Antibody variants against Arabidopsis VPS28-1

The target is vacuolar protein sorting-associated protein 28 homolog 1 (VPS28-1) from Arabidopsis thaliana: MEVKLWNDKREREMYENFAELYAIIKATEKLEKAYIRDLISPSEYETECQKLIVHFKTLSASLKDMVPNIERFAETYKMDCSAAVYRLVTSGVPATVEHRAAASASTSSSASVVAECVQNFITSMDSLKLNMVAVDQVYPLLSDLSASLNKLSILPPDFEGKIKMKEWLLRLSKMGASDELTEQQARQLHFDLESSYNSFMAALPNAGN

The starting binder is an antibody Fv, with heavy and light variable domains: VH: QVQLVQSGAEVKKPGASVKVSCKASGYYFRRYGINWVRQAPGQGLEWMGWISALEGYTDYAQKVQGRVTMTADTSTSTAYMDLRSLRSDDTAVYYCARDRNFVPYFGMDVWGQGTTVTVSS VL: DIVMTQTPLSLSVTPGQPASISCKSSQSLLHHDGKTYLYWYLQKPGQPPQLLIYEVSNRFSGVPDRFSGSGSGTDFTLKISRVEAEDVGIYYCMQSIKLPLTFGQGTKVEIK

Here is the predicted structure of the unmutated complex.
Amino acid sequence: MEVKLWNDKREREMYENFAELYAIIKATEKLEKAYIRDLISPSEYETECQKLIVHFKTLSASLKDMVPNIERFAETYKMDCSAAVYRLVTSGVPATVEHRAAASASTSSSASVVAECVQNFITSMDSLKLNMVAVDQVYPLLSDLSASLNKLSILPPDFEGKIKMKEWLLRLSKMGASDELTEQQARQLHFDLESSYNSFMAALPNAGN
Amino acid sequence: QVQLVQSGAEVKKPGASVKVSCKASGYYFRRYGINWVRQAPGQGLEWMGWISALEGYTDYAQKVQGRVTMTADTSTSTAYMDLRSLRSDDTAVYYCARDRNFVPYFGMDVWGQGTTVTVSS
Amino acid sequence: DIVMTQTPLSLSVTPGQPASISCKSSQSLLHHDGKTYLYWYLQKPGQPPQLLIYEVSNRFSGVPDRFSGSGSGTDFTLKISRVEAEDVGIYYCMQSIKLPLTFGQGTKVEIK
């Protein structure tokens, strides 16, 4: 053997990432089909779909050299996952978000901006669940979220999420970078993020029942 | 110095089997798939099938479906093609060829030297 | 299965002259990922095939720039701007839009 494997950890990560990629594509296909067949609520679907999309993006980036084309990968393994491939590779957003964005986009393609907002909301809330409460961890997340919300012109300037995130950013700017949110502050921020996310989704056109 | 080295020539009678080996070196064997391509005397190239070296998934050409088994031994970095119930029209040079990437759609960048299999009564 | 048809099947060329090989597929080789899955190989006398051109027009590593590929859909061309003695052999086009992978019949290029 002319080539020696000096990093068994790297090889294990490759196998784990391959298996996870296969699993994410399959899970997304089942989720898409469940949504189309009304077996899952739109809100439950949207939350789970966004988690899969975020995980897929991270994983596909790490596998870019091995699996440069996700669609060809799925075709090779006969996965029969065309809905998942569309969702993960072509659209990049949940079907519910895509529908709302299409309904609102009489003047521009806003689907990618809406997707950015959703990703920033989910990332911020998940980071808090992982106990990432230092100012230098939280401030960039809220700054990105606030910036993405400001890009979306269909939101009013007094939209709850814009106001609350601006208030939090001001509060954090007065703290030291290594200071941490108190337990009470972290719970309040998480609540404010969830409330703002729900209001954001309700503010998109055709979001109502 | 990526290379594929195949086993030597074989002479077989109709109805017998042949197993051709393809030993890989100079790269991570599991990272790339292996195709098998044959060439009858004076004829063109015919794809026989493909195997993933990672987990052993295979896809075979319909013409040889049911008579061929492709395997990969990752511990020896060796792919195998076992063709059964040989016929005179199986007389050919058999090549193994590595995909440019993990799946068979991106071309074959490294080829073995070929293994001549002669089937005669 | 996708049928690949090459013309001519044989080509005799004076050294330094251009050569052109046509390859036609029975179906479009354009995938909805935006790529066209057409490949060219050269089999020199006594050697296994070697990759020349991938995805219609991209030269593989080490392939001289006198080789160029073009085409779209179902019609493809390999050109050799100035044929040299080392270019002798059989040229094959191949599709990989679908399994099974299929090759053209081959074009034998010889020096006059």
């Amino acid at each position: 053997m002319e080539v020696k494997l000096w990093n068994d950890k790297r090889e294990r990560e490759m196998y784990e990432n391959f298996a996870e990629l296969y699993a994410i594509i399959k899970a997304t296909e089942k989720l898409e089909k469940a949504y189309i067949r009304d077996l899952i609520s739109p809100s439950e679907y949207e939350t789970e779909c966004q988690k899969l999309i975020v995980h897929f993006k991270t994983l596909s980036a790490s596998l870019k050299d091995m699996v440069p084309n996700i669609e060809r990968f799925a075709e090779t393994y006969k996965m029969d996952c065309s809905a998942a491939v569309y969702r993960l590779v072509t659209s990049g957003v949940p079907a519910t978000v895509e529908h709302r964005a299409a309904a609102s986009a009489s003047t521009s393609s806003s689907a990618s901006v809406v997707a950015e907002c959703v990703q920033n909301f989910i990332t911020s809330m998940d980071s808090l669940k992982l106990n990432m409460v230092a100012v230098d961890q939280v401030y960039p997340l809220l700054s990105d979220l606030s910036a993405s919300l400001n890009k979306l012109s269909i939101l009013p300037p007094d939209f709850e999420g814009k106001i609350k995130m601006k208030e939090w950013l001001l509060r954090l700017s007065k703290m030291g970078a290594s200071d941490e949110l108190t337990e009470q502050q972290a719970r309040q921020l998480h609540f404010d993020l969830e409330s703002s996310y729900n209001s954001f989704m309700a503010a998109l056109p055709n979001a109502g029942n | 110095q990526v290379q594929l080295v195949q086993s030597g020539a074989e002479v077989k009678k109709p109805g017998a089997s042949v197993k051709v080996s393809c030993k890989a070196s100079g790269y991570y064997f599991r990272r790339y798939g292996i195709n098998w391509v044959r060439q009858a005397p004076g004829q063109g190239l015919e794809w026989m099938g493909w195997i993933s070296a990672l987990e052993g998934y295979t896809d075979y050409a319909q013409k040889v479906q049911g008579r061929v088994t492709m395997t990969a031994d990752t511990s020896t970095s060796t792919a195998y093609m076992d063709l059964r119930s040989l016929r005179s029209d199986d007389t050919a040079v058999y090549y193994c060829a590595r995909d440019r990437n993990f799946v068979p759609y991106f071309g074959m960048d490294v080829w073995g030297q070929g293994t001549t299999v002669t089937v005669s009564s | 299965d996708i049928v690949m048809t090459q013309t001519p099947l044989s080509l005799s060329v004076t050294p330094g002259q251009p050569a052109s090989i046509s390859c036609k597929s029975s179906q479009s080789l354009l995938h909805h990922d935006g790529k066209t899955y057409l490949y060219w190989y050269l089999q020199k006398p006594g050697q296994p095939p070697q990759l020349l051109i991938y995805e219609v027009s991209n030269r593989f590593s080490g392939v001289p720039d006198r080789f160029s590929g073009s085409g779209s859909g179902t019609d493809f061309t390999l050109k050799i701007s100035r044929v040299e003695a080392e270019d002798v052999g059989i040229y094959y086009c191949m599709q990989s839009i679908k399994l099974p992978l299929t090759f053209g019949q081959g074009t034998k290029v010889e020096i006059k």

The site is largely helical. The heavy chain covers a hydrophobic patch formed by target Y15, F18, M66, F73 and Y77, while the light chain meets a polar stretch around target N69, E71 and R72. Numbering runs sequentially along each chain, not by an antibody scheme. None of these binders has been made or tested, so all structures and outcomes are computed.

1. Q: Heavy Y28, in CDR-H1, has no stable contact with the target. Does Y to W at position 28 favour binding or disfavour it?
A: Disfavours it, the prediction says, so Y28 stays. The mutant cannot be placed reliably on the target, which leaves the cost of the larger ring unexplained.

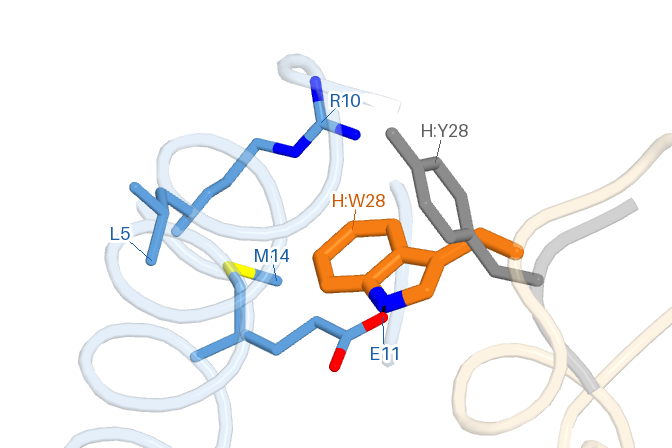
Y to W at heavy position 28, with the old side chain gray, the new one orange, and target L5, R10, E11 and M14 blue. Only one of the repeated predictions is pictured each time, with dashes for its possible hydrogen bonds; the description keeps to bonds found in a majority of the models.

2. Q: Heavy F102, in CDR-H3, nestles among target F18, M66, F73 and Y77. With F to W at position 102, is binding tightened or loosened?
A: Greatly loosened, by the look of the model, and we keep F102. No dependable structure emerges, but a hollow that suits a phenyl ring may well be too tight for an indole.

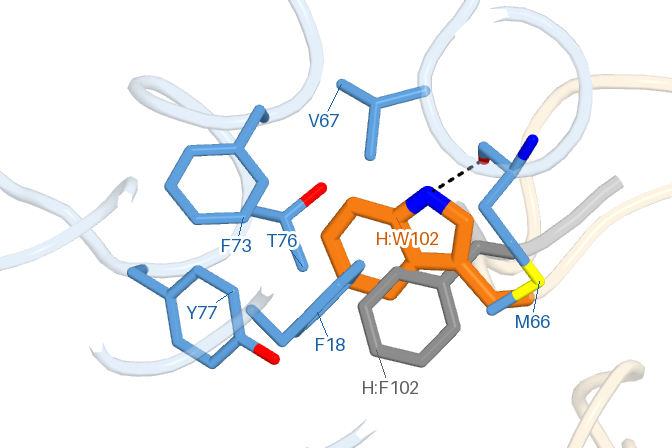
F to W at heavy position 102, with target F18, M66, F73 and Y77.

3. Q: Return to heavy Y28, which lacks a steady partner. If the mutant with Y to S at position 28 were made, would it lose grip on the target?
A: Probably yes, though the predicted loosening is not certain, and Y28 remains. The bound arrangement is too unclear to supply a reason.

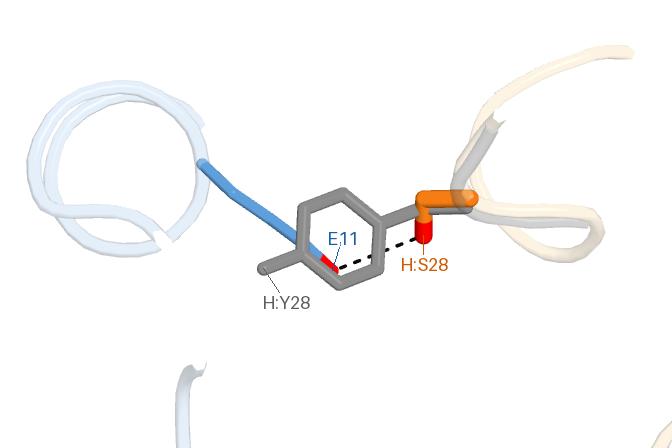
Y to S at heavy position 28, with target E11 and the old binder overlaid on the new pose.

4. Q: How would binding shift if that same unengaged heavy residue took on Y to T at position 28?
A: It is predicted to strengthen slightly, and T28 enters the running best. Threonine finds no lasting contact either. Elsewhere, heavy R31 now touches target M14, while heavy N101 loses its hydrogen bond to the backbone of target D65. Given serine's result, smallness alone is an unlikely cause; threonine's branched shape may help set the loop.

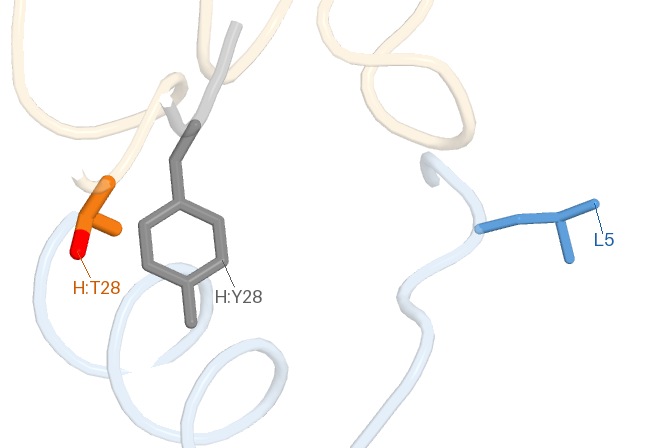
Y to T at heavy position 28, with target L5.

5. Q: Light Y37, in CDR-L1, lies against target R72. Can anyone tell me whether Y to T at position 37 is expected to keep, gain or lose binding?
A: It is expected to lose a great deal, so Y37 stays. We have no trustworthy structure, but threonine is plausibly too short to support the arginine as a ring does.

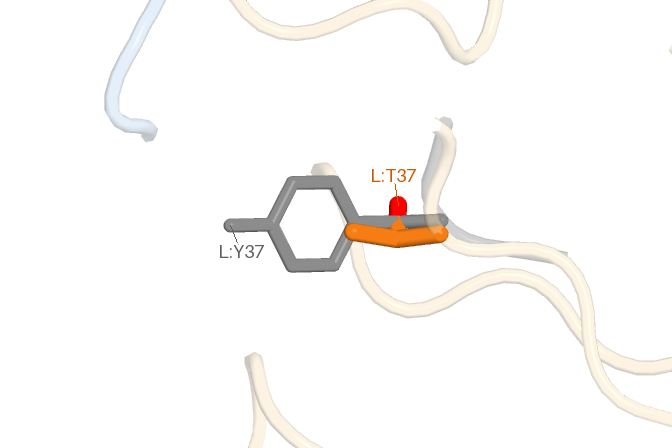
Y to T at light position 37, with the old binder overlaid on the new pose.

6. Q: Light H31, in CDR-L1, touches target E71, R72 and E75, and hydrogen-bonds to E75. Does H to Q at position 31 give better affinity than the running best has?
A: No, far poorer predicted affinity, and we retain H31. The new contacts cannot be read with confidence. Since glutamine can also hydrogen-bond, the missing feature may be histidine's flat ring.

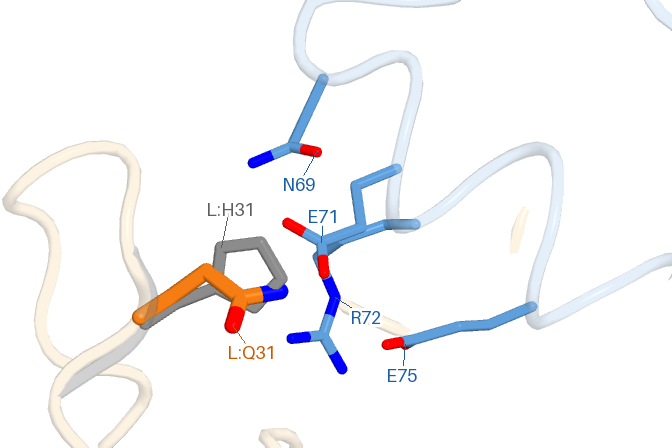
H to Q at light position 31, with target N69, E71, R72 and E75 and the old binder overlaid on the new pose.

7. Q: Light Y37 still rests on target R72. Does Y to E at position 37 favour binding or disfavour it?
A: Strongly disfavours it in the calculation, and the change is dropped. No reliable pose results. An opposite charge near the arginine apparently cannot replace what tyrosine provides.

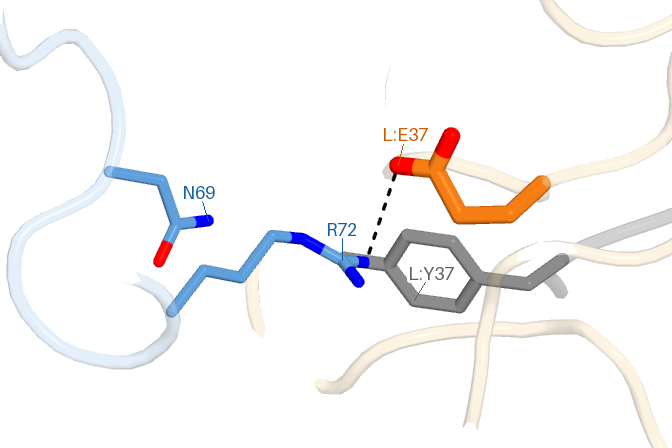
Y to E at light position 37, with target N69 and R72.

8. Q: Heavy R30, in CDR-H1, leans on target E11 and M14. With R to N at position 30, is binding tightened or loosened?
A: Much loosened, as modelled, so R30 stays. The mutant's placement is uncertain, but asparagine presumably lacks both the reach and the positive charge that suit target E11.

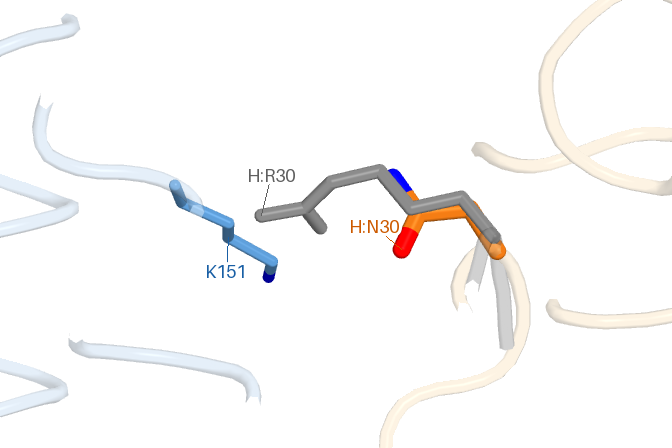
R to N at heavy position 30, with target K151 and the old binder overlaid on the new pose.

9. Q: Consider again light Y37, beside target R72. If the mutant with Y to F at position 37 were made, would it lose grip?
A: Yes, its predicted grip would loosen sharply, and we keep tyrosine. Phenylalanine lacks only the hydroxyl, so a ring alone seems insufficient. Taken with threonine and glutamate, this points to a need for the whole tyrosine, though without a credible structure the hydroxyl's role is unexplained.

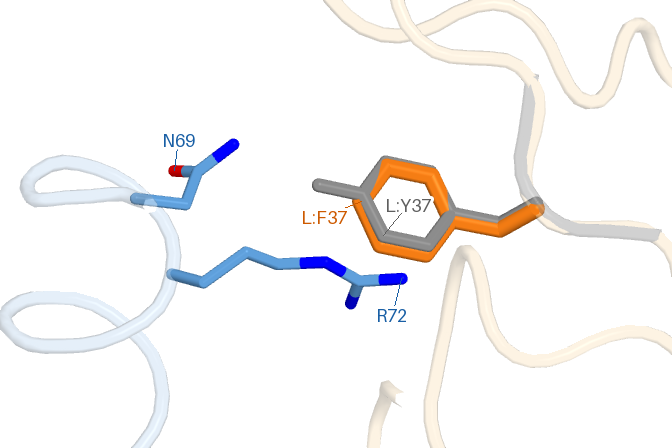
Y to F at light position 37, with target N69 and R72 and the old binder overlaid on the new pose.

10. Q: Heavy V103, in CDR-H3, touches target T76. How would binding shift with V to L at position 103?
A: It is computed to strengthen, and L103 joins the running best. Leucine keeps target T76 and also reaches R72 and F73. Its extra length probably fills space that valine leaves empty against the helix.

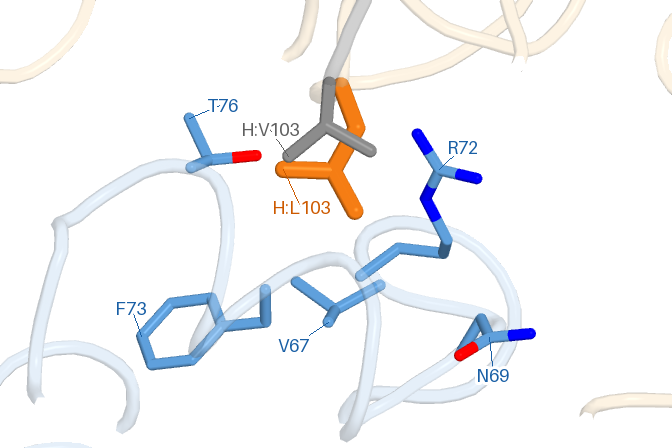
V to L at heavy position 103, with target R72, F73 and T76.

11. Q: Heavy F106, in CDR-H3, rests on target P68, and light H32, in CDR-L1, hydrogen-bonds to target E71. Would you expect F to Y at heavy position 106, together with H to S at light position 32, to keep, gain or lose binding?
A: A large gain is predicted, and both changes go forward. Each new residue keeps its predecessor's contact. Heavy R31 and N101 gain hydrogen bonds to the backbone of target D65, and R31 also meets target M66. Meanwhile, heavy N101 leaves target P68, and light H31 loses its bond to target E75. The loops may be settling into a better fit, but we cannot credit either change alone.

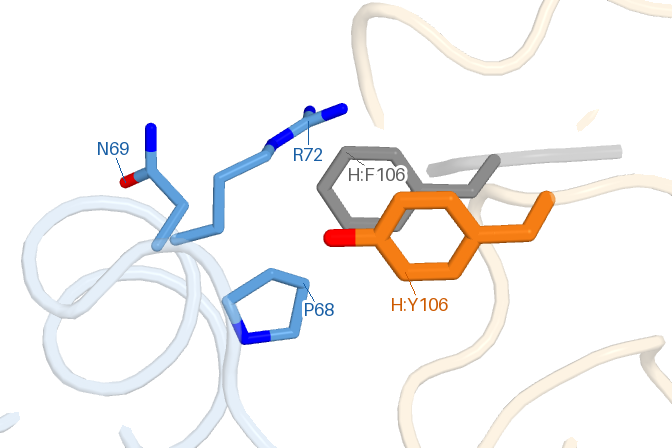
F to Y at heavy position 106, with target P68, N69 and R72.

12. Q: Heavy R31, in CDR-H1, now touches target M14 and M66 and bonds to the backbone of D65. Does R to I at position 31 give better affinity than the running best has?
A: No, far poorer computed affinity, so R31 stays. Isoleucine holds only target M14. Heavy R30 comes near the like charge of target K4, although heavy L54 gains a backbone hydrogen bond to that lysine and light H31 touches target E71. Losing arginine's reach and hydrogen bond is the likely cost, perhaps compounded by repulsion.

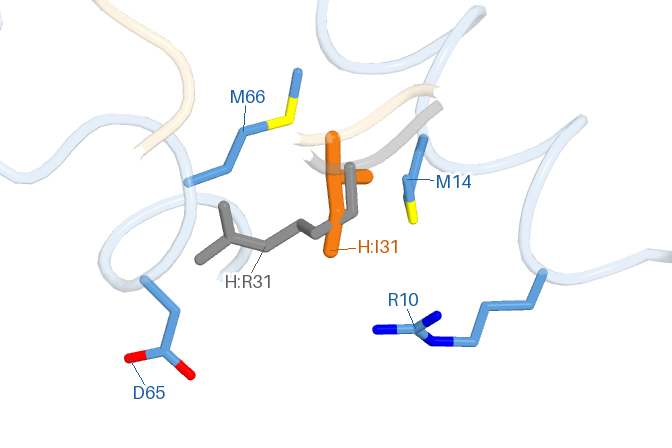
R to I at heavy position 31, with target R10, M14, D65 and M66.

13. Q: Heavy L54, in CDR-H2, sits against target Y15 and F18, while light S32 bonds to target E71. Does L to S at heavy position 54, with S to H at light position 32, favour binding or disfavour it?
A: Heavily disfavours it, by prediction, and neither change is kept. Heavy S54 retains target Y15 but loses F18, while light H32 bonds to and rests against target E71. In CDR-H1, T28 gains contact with target V3 and R30 with target M14 and Y15, but R31 loses its bond to target D65. Reduced hydrophobic cover could be responsible, though the restored histidine may share the blame.

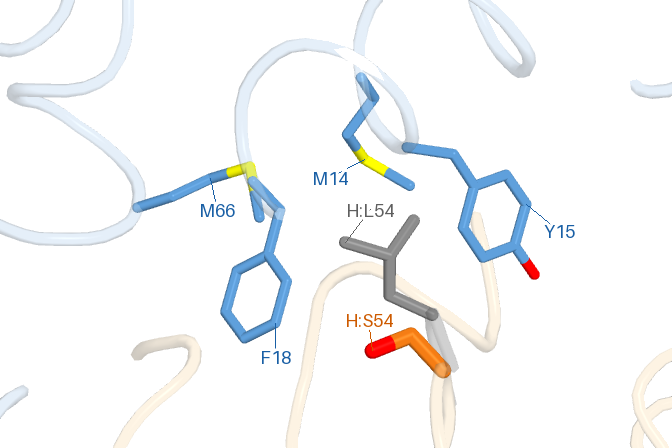
L to S at heavy position 54, with target M14, Y15, F18 and M66.

14. Q: Light S32 hydrogen-bonds to target E71. With S to K at position 32, is binding tightened or loosened?
A: Seemingly neither in the model, so S32 stays. Lysine forms a salt bridge with target E71, and heavy T28 touches target W6. The cost of desolvating and ordering a flexible lysine may cancel the attraction.

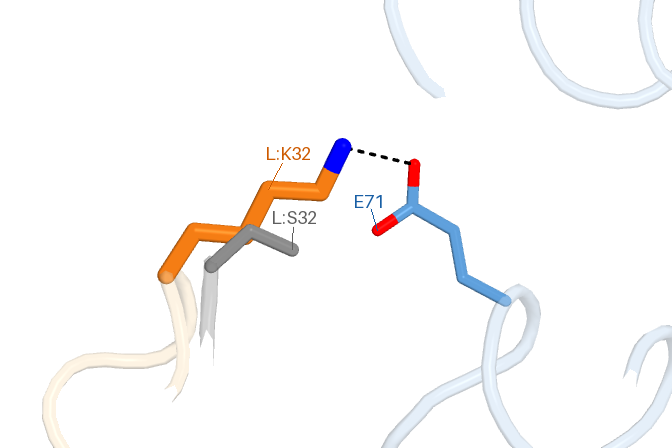
S to K at light position 32, with target E71.

The best design overall carries heavy T28, L103 and Y106 with light S32, and is predicted to bind far better than the start: VH: QVQLVQSGAEVKKPGASVKVSCKASGYTFRRYGINWVRQAPGQGLEWMGWISALEGYTDYAQKVQGRVTMTADTSTSTAYMDLRSLRSDDTAVYYCARDRNFLPYYGMDVWGQGTTVTVSS VL: DIVMTQTPLSLSVTPGQPASISCKSSQSLLHSDGKTYLYWYLQKPGQPPQLLIYEVSNRFSGVPDRFSGSGSGTDFTLKISRVEAEDVGIYYCMQSIKLPLTFGQGTKVEIK

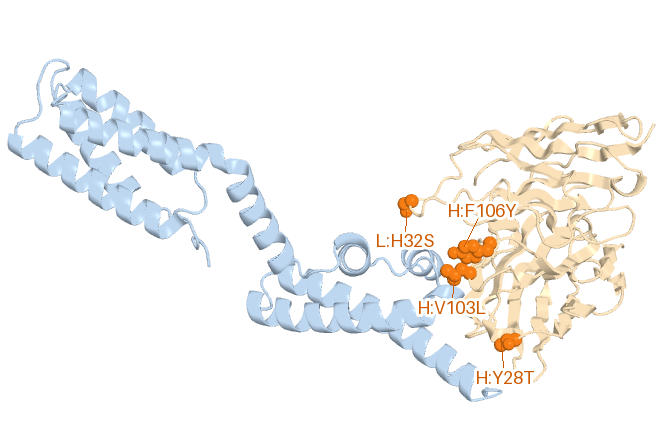
The final complex, with the target pale blue, the binder pale orange and the side chains that differ from the start as orange spheres.

What, then, does this target want? Over its hydrophobic patch, the predictions favour closely fitted side chains: phenylalanine at heavy 102, leucine at heavy 103 and possibly leucine at heavy 54. They favour arginines at heavy 30 and 31, reaching target E11 and the backbone of D65 respectively, and light H31 and Y37 around target R72.

Heavy Y106 and light S32 are favoured as a pair, with lysine serving about as well at light 32, and threonine has a slight edge at heavy 28. The predictions argue against tryptophan at heavy 28 or 102, shorter neutral replacements for either arginine, glutamine at light 31, and removing even the hydroxyl from light Y37.